# Designing a nanobody against a maize pentatricopeptide repeat protein

The target, a pentatricopeptide repeat-containing protein from Zea mays: MLENGCTPNLVTYNIMIALQVKARNYCKIVKLYKGMQVAGFHPDKITYIIVMEVLGHCGHQDEAEAVFIEMRCDWDPDELVYGLLVDLWGKAVDVYKALG

The starting nanobody, numbered sequentially along its chain: QVQLQESGGGLVQAGGSLRLSCAASGNTFGIRRMGWYRQAPGKERELVAGIFRSGVAVYADSVKGRFTISRDNAKNTVYLQMNSLKPEDTAVYYCAVVVAPDGNYEDAEPYWGQGTQVTVSS

Predicted starting complex, target first:
């Protein structure tokens, strides 16, 4: 460790992700998420939700579902998280357009 | 083009059970999400239950614990087991599938069945 200059910690990853959410840089958010896991950090609940929402917004539903499955290993889903999963499932299915 | 055939609807007494099936045929490559919606008279169509290709399931709050969704990927068929039925469950039930050949949401196309009537009497 003495040869290390500076390595990101969990707080650094969370700040970097929050900045990229504001910038709407979805590709960077996914890279940061994967990078934090490779570095041995477990995402917190908010980070899982952000990544899940970003992937769902970008149409990467399979990856968003995988994030949800991983989140369940660390956190019990609440009604908000299940609501996001329902929204993820329903993307591209427009109930009102189905009547047309 | 995907065609959907629902079956299993009918009349049942409150507290009873029904099992709905929806078989997809035609160009079924790329079926990702399958599910059930319902529409009661004078109401908007609402999601009842959905299931991802992986088997992860979602449910409307009003049916949690009473309904179970499942799918058979080899048969391209989705099922809805409806237990402890209530008069409020009376509706036309519609099968829905989402096709996305490359897994990308932007190319996703939803397909709908013609609906099957479920009537729950007191």
């Amino acid at each position: 460790m003495l040869e290390n200059g500076c390595t990101p910690n969990l707080v650094t990853y969370n700040i970097m992700i929050a900045l990229q959410v504001k910038a709407r840089n979805y590709c960077k958010i996914v890279k940061l998420y994967k990078g934090m896991q490779v570095a041995g950090f477990h995402p917190d609940k908010i980070t899982y939700i952000i990544v899940m929402e970003v992937l769902g917004h970008c149409g990467h539903q399979d990856e968003a579902e995988a994030v949800f499955i991983e989140m369940r290993c660390d956190w019990d889903p609440d009604e908000l998280v299940y609501g996001l999963l329902v929204d993820l499932w329903g993307k591209a299915v427009d109930v009102y357009k189905a009547l047309g | 083009q995907v065609q959907l055939q629902e079956s299993g609807g009918g009349l049942v007494q409150a507290g009873g059970s029904l099992r709905l099936s929806c078989a997809a045929s035609g160009n079924t490559f790329g079926i990702r999400r399958m599910g059930w919606y319902r529409q009661a008279p004078g109401k908007e169509r609402e999601l009842v239950a959905g299931i991802f290709r992986s088997g992860v399931a979602v449910y409307a709050d009003s049916v949690k614990g009473r309904f179970t969704i499942s799918r058979d990927n080899a048969k391209n068929t989705v099922y809805l087991q409806m237990n402890s039925l209530k008069p409020e469950d009376t509706a036309v039930y519609y099968c829905a599938v989402v096709v996305a050949p490359d897994g990308n949401y932007e190319d996703a196309e939803p397909y709908w069945g013609q609906g099957t009537q479920v009537t729950v009497s007191s």

All structures and binding effects here come from computer modelling, and none is measured.

## 1. E106R

Problem: The binder's E106, in CDR3, makes no lasting contact with the target. What does reversing its charge do?

Solution: Computed binding goes down, and the model cannot place the nanobody reliably. With no contact to lose, the cause is unclear. The starting design stays.

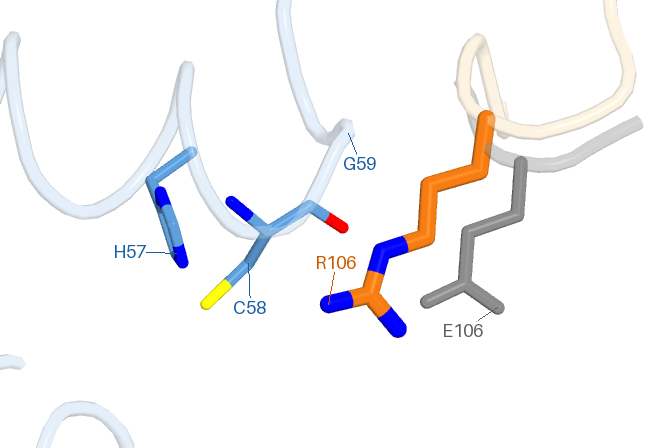
E106R near target H57, C58 and G59, with the old side chain gray, the new one orange and the target's residues blue. Throughout, dashed lines are the polar contacts of just the one model drawn; only those that persist from model to model count as bonds in the text.

## 2. F52Y/P110L

Problem: In the binder, F52 of CDR2 rests against target E65, L85, L88 and W89, and P110 of CDR3 against V93. How do larger replacements fare?

Solution: This candidate scores far below the start and finds no convincing fit. Burying a hydroxyl may be costly, or losing proline may loosen CDR3; the pair cannot separate these effects.

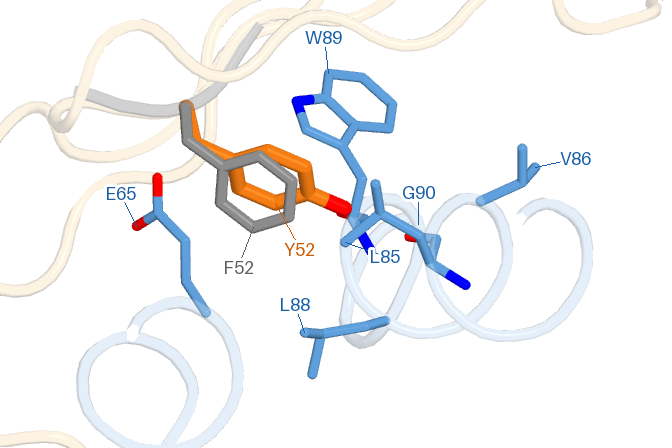
F52Y laid onto the earlier pose, with target E65, L85, L88 and W89.

## 3. R33N/E106R

Problem: The binder's R33, in CDR1, lies against target Q61 and W89 and hydrogen-bonds to the backbone of L88 and W89. What if it shortens while the unengaged E106 becomes arginine?

Solution: The modelled interaction gets stronger, and both mutations are carried forward. N33 hydrogen-bonds to target Q61 and the W89 backbone while still touching W89. R106 bonds to the target's H57 backbone and leans on C58. Since E106R alone scored lower, the compact amide probably matters, though R33N is never tested alone.

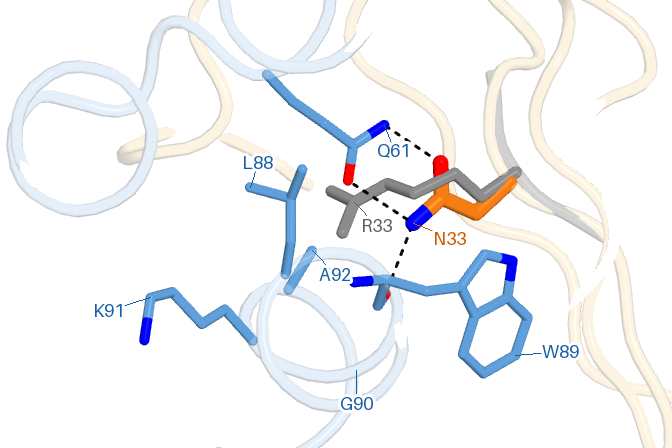
R33N with target Q61, L88 and W89.

## 4. R32L

Problem: R32, in the binder's CDR1, forms a salt bridge with target D62. Can leucine stand in?

Solution: Computed binding drops far below that of the best design so far, and no dependable pose emerges. Leucine cannot pair with a carboxylate, so the salt bridge is probably an anchor. R32 stays.

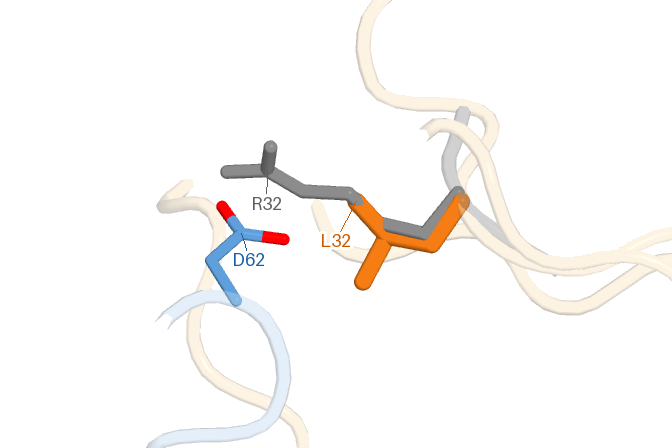
R32L with target D62.

## 5. G35D/I51L

Problem: The binder's G35 (CDR1) grazes target W89, and I51 (CDR2) hydrogen-bonds to it through the backbone. What follows from adding an acid and reshaping the aliphatic side chain?

Solution: The predicted effect is negative, so neither is kept. The nanobody adopts a different pose, where D35 forms a salt bridge with target K34 and the L51 backbone bonds to that same lysine. A charge beside the target's tryptophan may disfavor the original fit.

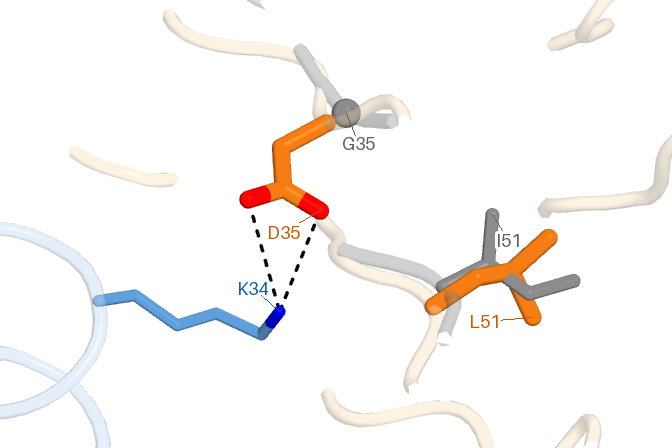
G35D/I51L with target K34, the old binder laid onto the new pose.

## 6. F52V/Y105R

Problem: The binder's F52 now touches target Q61, E65, L85, L88 and W89. Its Y105, in CDR3, hydrogen-bonds to target G59, Q61 and D62 and reaches A92. Can both rings be replaced?

Solution: The pair is predicted to destabilize the complex greatly and is dropped. No reliable pose remains. Valine covers less surface and arginine lacks tyrosine's broad ring, so either could be responsible.

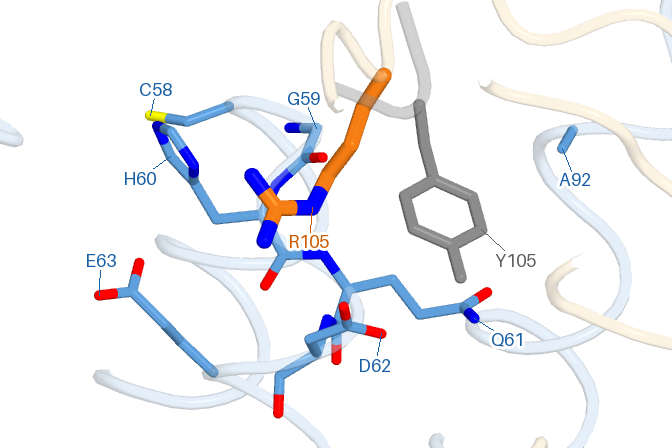
Y105R laid onto the earlier pose, with target G59, Q61, D62 and A92.

## 7. V56F/G103F

Problem: The binder's V56 (CDR2) sits against target F68 and I69, while G103 (CDR3) skims G59. What do phenylalanines do here?

Solution: The candidate scores far below the best design so far, with its placement uncertain. A ring might crowd the helix at binder position 56 or distort the loop at 103.

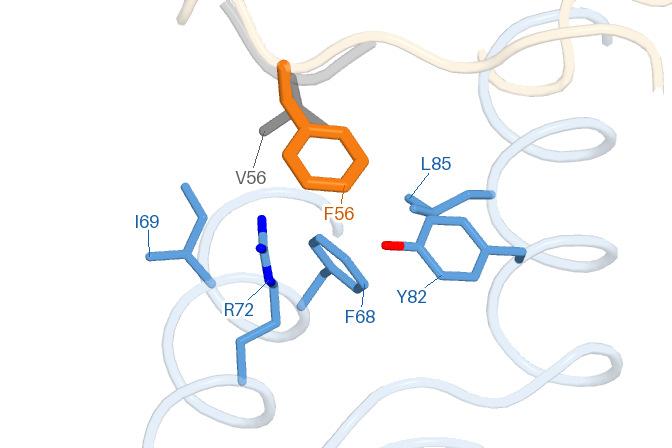
V56F laid onto the earlier pose, with target F68, I69 and L85.

## 8. R106Y/P110V

Problem: The binder's R106 bonds to the target's H57 backbone and touches C58, while P110 meets V93 and Y96. What happens with tyrosine and valine?

Solution: Computed binding is essentially unchanged, and the pair is not adopted. Y106 only brushes target G59 and L99, whereas V110 keeps proline's partners. This suggests that the arginine's hydrogen bond is dispensable and that valine can supply similar packing.

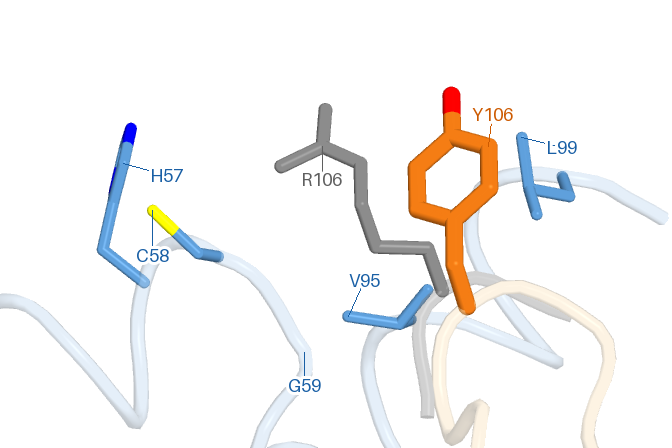
R106Y with target H57, C58, G59 and L99.

## 9. N33L

Problem: The binder's N33 hydrogen-bonds to target Q61 and the W89 backbone. How does a nonpolar residue of similar size compare?

Solution: The modelled interaction gets weaker, so N33 stays. Leucine touches target W89 but cannot make those bonds, and binder Y37 and I51 lose their hold on W89 too. New packing on target E65 and D62 apparently fails to compensate.

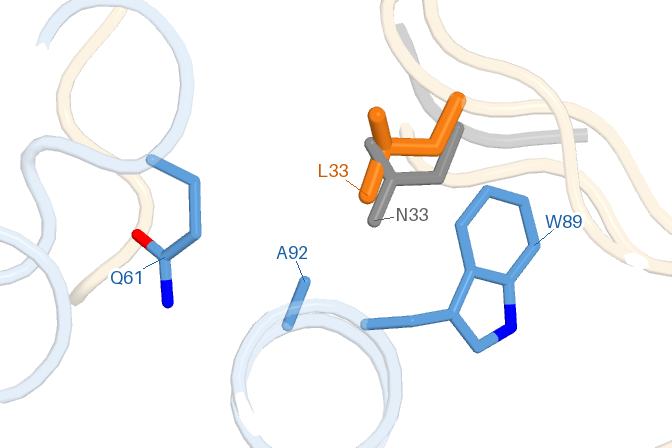
N33L with target Q61, W89 and A92.

## 10. S54V/P110V

Problem: The binder's S54, in CDR2, now makes only glancing contact with target E65, and P110 rests on V93 and Y96. What if both become valine?

Solution: Computed binding falls steeply, leaving no trustworthy pose, and the pair is discarded. P110V was tolerated in candidate 8, albeit with another partner, so suspicion falls on S54V. A branched, greasy side chain may suit neither the turn nor the target's glutamate.

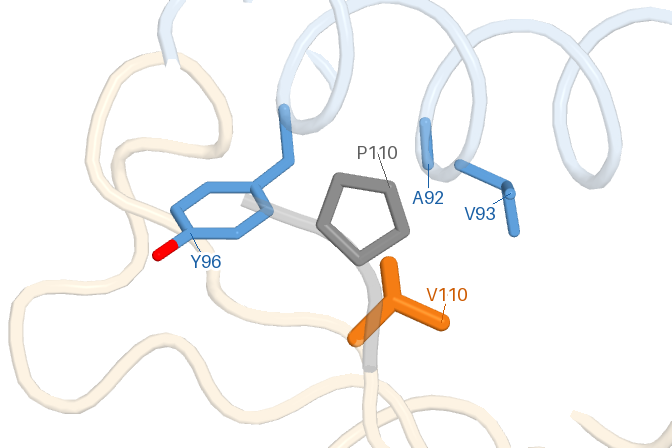
P110V with target A92, V93 and Y96.

## 11. S54G

Problem: What if the binder's S54, which hardly reaches target E65, loses its side chain altogether?

Solution: The mutation is predicted to stabilize the complex and joins the best design so far. The backbones of binder G54, G55 and V56 now hydrogen-bond to target E65, and V56 also presses against it. Glycine probably lets the turn wrap its backbone amides around the carboxylate.

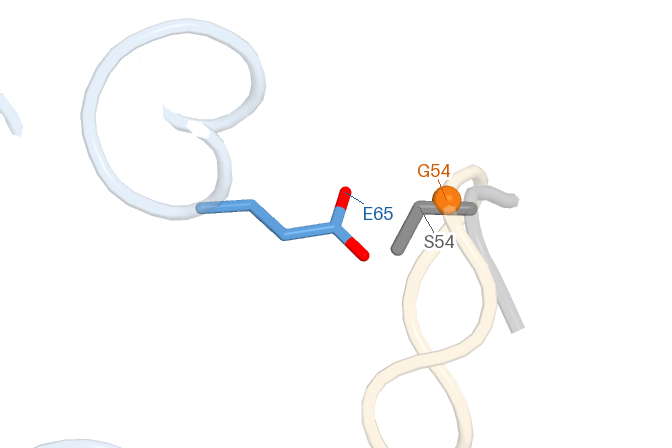
S54G with target E65.

## 12. N33Q/I51F

Problem: The binder's N33 bonds to target Q61 and W89, and its I51 backbone bonds to W89. Is there room for a longer amide and a ring?

Solution: The modelled interaction gets much weaker, and both are set aside. Q33 still touches target W89 but bonds to E65 instead, while F51 loses the backbone bond. Binder F52 and V98 also let go of target Q61 and V93, respectively. Either enlargement could have shifted the fit.

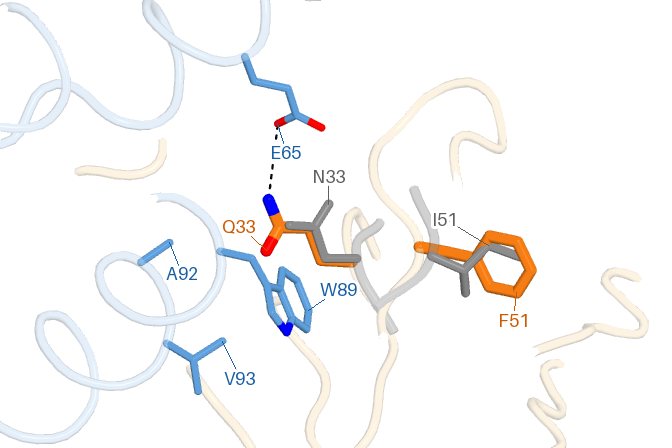
N33Q/I51F with target E65, W89 and V93, the old binder laid onto the new pose.

## 13. M34Y

Problem: M34, in the binder's CDR1, now scarcely touches target W89. What does tyrosine change?

Solution: Computed binding goes down, so M34 remains. Y34 is no more engaged, and despite new contacts elsewhere, binder N33 loses its hydrogen bonds and Y37 leaves target W89. Position 34 usually points into a nanobody's core, so extra bulk may displace its neighbors.

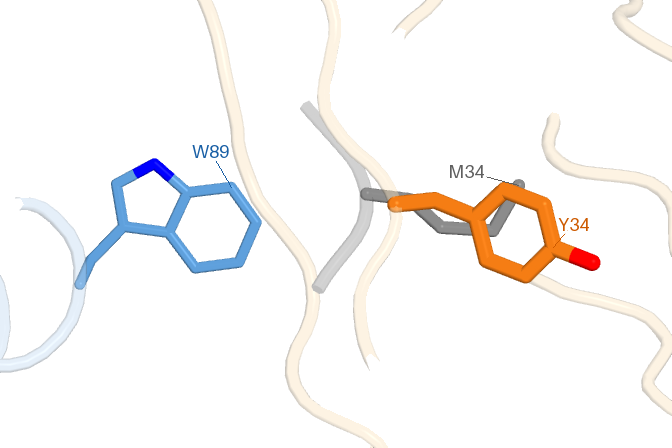
M34Y with target W89.

## 14. G35T/Y59L

Problem: The binder's G35 lightly touches target W89, as its Y59 (CDR2) does V86. How do threonine and leucine fare?

Solution: The predicted effect is strongly negative, and neither is kept. T35 packs against target W89 and L59 has no stable partner, while the binder's N33 bonds and Y37 packing disappear. As in candidate 5, a side chain at 35 may crowd the tryptophan, but neither candidate isolates that change.

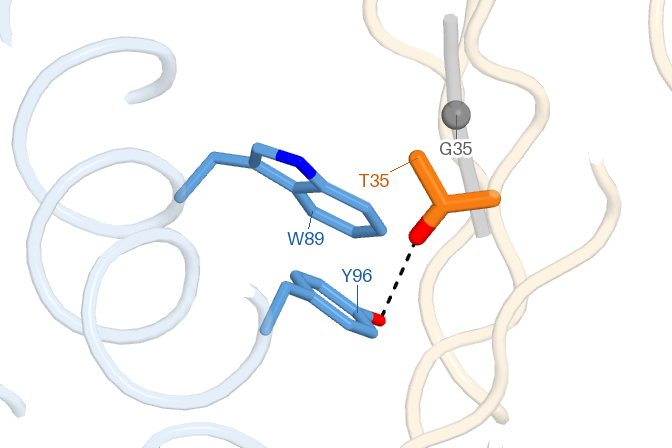
G35T with target W89 and Y96.

## 15. P110G

Problem: The binder's P110 rests on target V93. What does glycine do in its place?

Solution: This candidate scores below the best design so far, so proline stays. G110 makes no persistent contact, and binder F52 slips off target Q61. Given candidate 8, the likely loss is a small nonpolar surface, perhaps along with some loop stiffness.

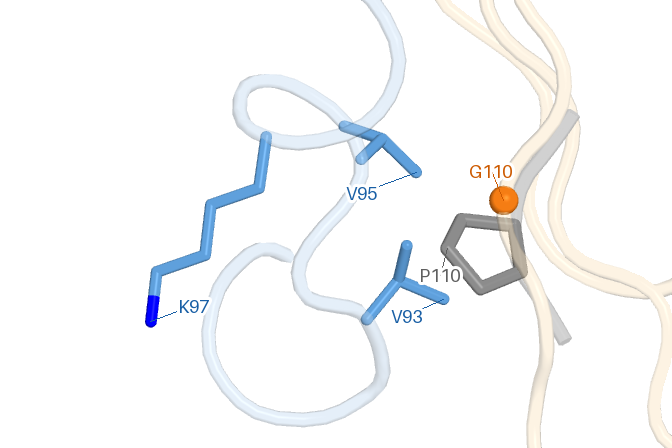
P110G with target V93, V95 and K97.

## 16. N33G

Problem: The binder's N33 links target Q61 and W89. What happens without its side chain?

Solution: The modelled interaction weakens, and N33 is retained. G33 barely reaches target W89, binder Y37 and I51 lose that residue, and F52 loses L85. As with leucine, removing the amide seems to loosen the surrounding interface.

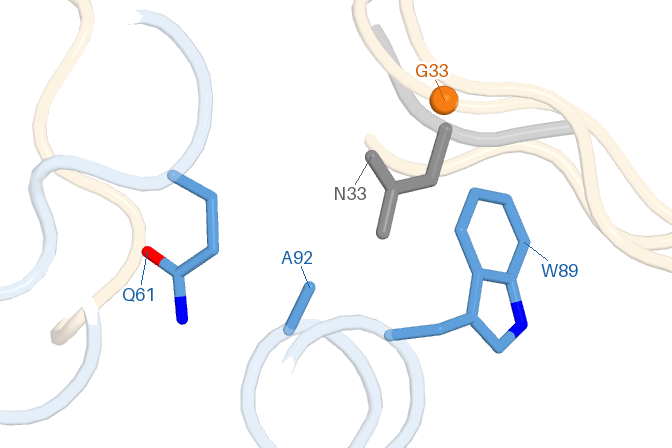
N33G with target Q61, W89 and A92.

## What the predictions favor

The best design overall is candidate 11, carrying R33N/S54G/E106R. Its computed binding is far above the start's, though the modelled interface is only moderately certain.

Final sequence: QVQLQESGGGLVQAGGSLRLSCAASGNTFGIRNMGWYRQAPGKERELVAGIFRGGVAVYADSVKGRFTISRDNAKNTVYLQMNSLKPEDTAVYYCAVVVAPDGNYRDAEPYWGQGTQVTVSS

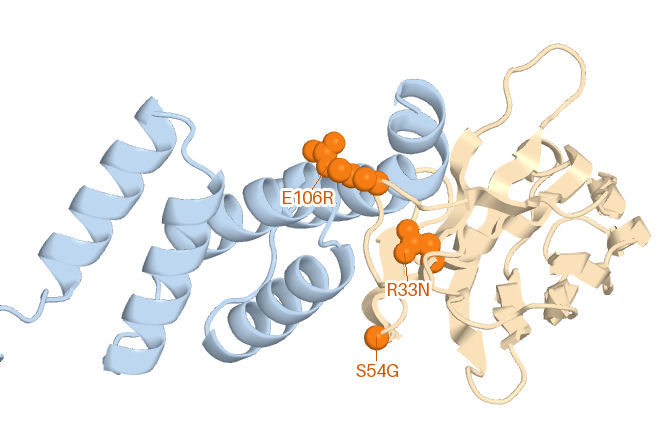
The final complex, with the target pale blue, the binder pale orange and side chains that differ from the start as orange spheres.

The predictions favor a nonpolar cradle for target W89, built from binder Y37, L47, F52 and V58. Compact hydrophobic residues extend it, with binder V56 on target F68 and I69, and V98 and P110 on V93.

The target's polar edge calls for precise partners: arginine at binder position 32 for D62, asparagine at 33 for Q61 and the W89 backbone, and glycine at 54 so that the CDR2 backbone can bind E65. Binder Y105 spans target G59 to Y96, while position 106 appears less demanding.

The predictions argue against removing the binder's R32 charge or N33 amide, enlarging M34, or stripping P110 to glycine. Added bulk at binder positions 35, 51, 54, 56 and 103, and replacement of F52 or Y105, also look unfavorable, though that evidence comes only from paired mutations.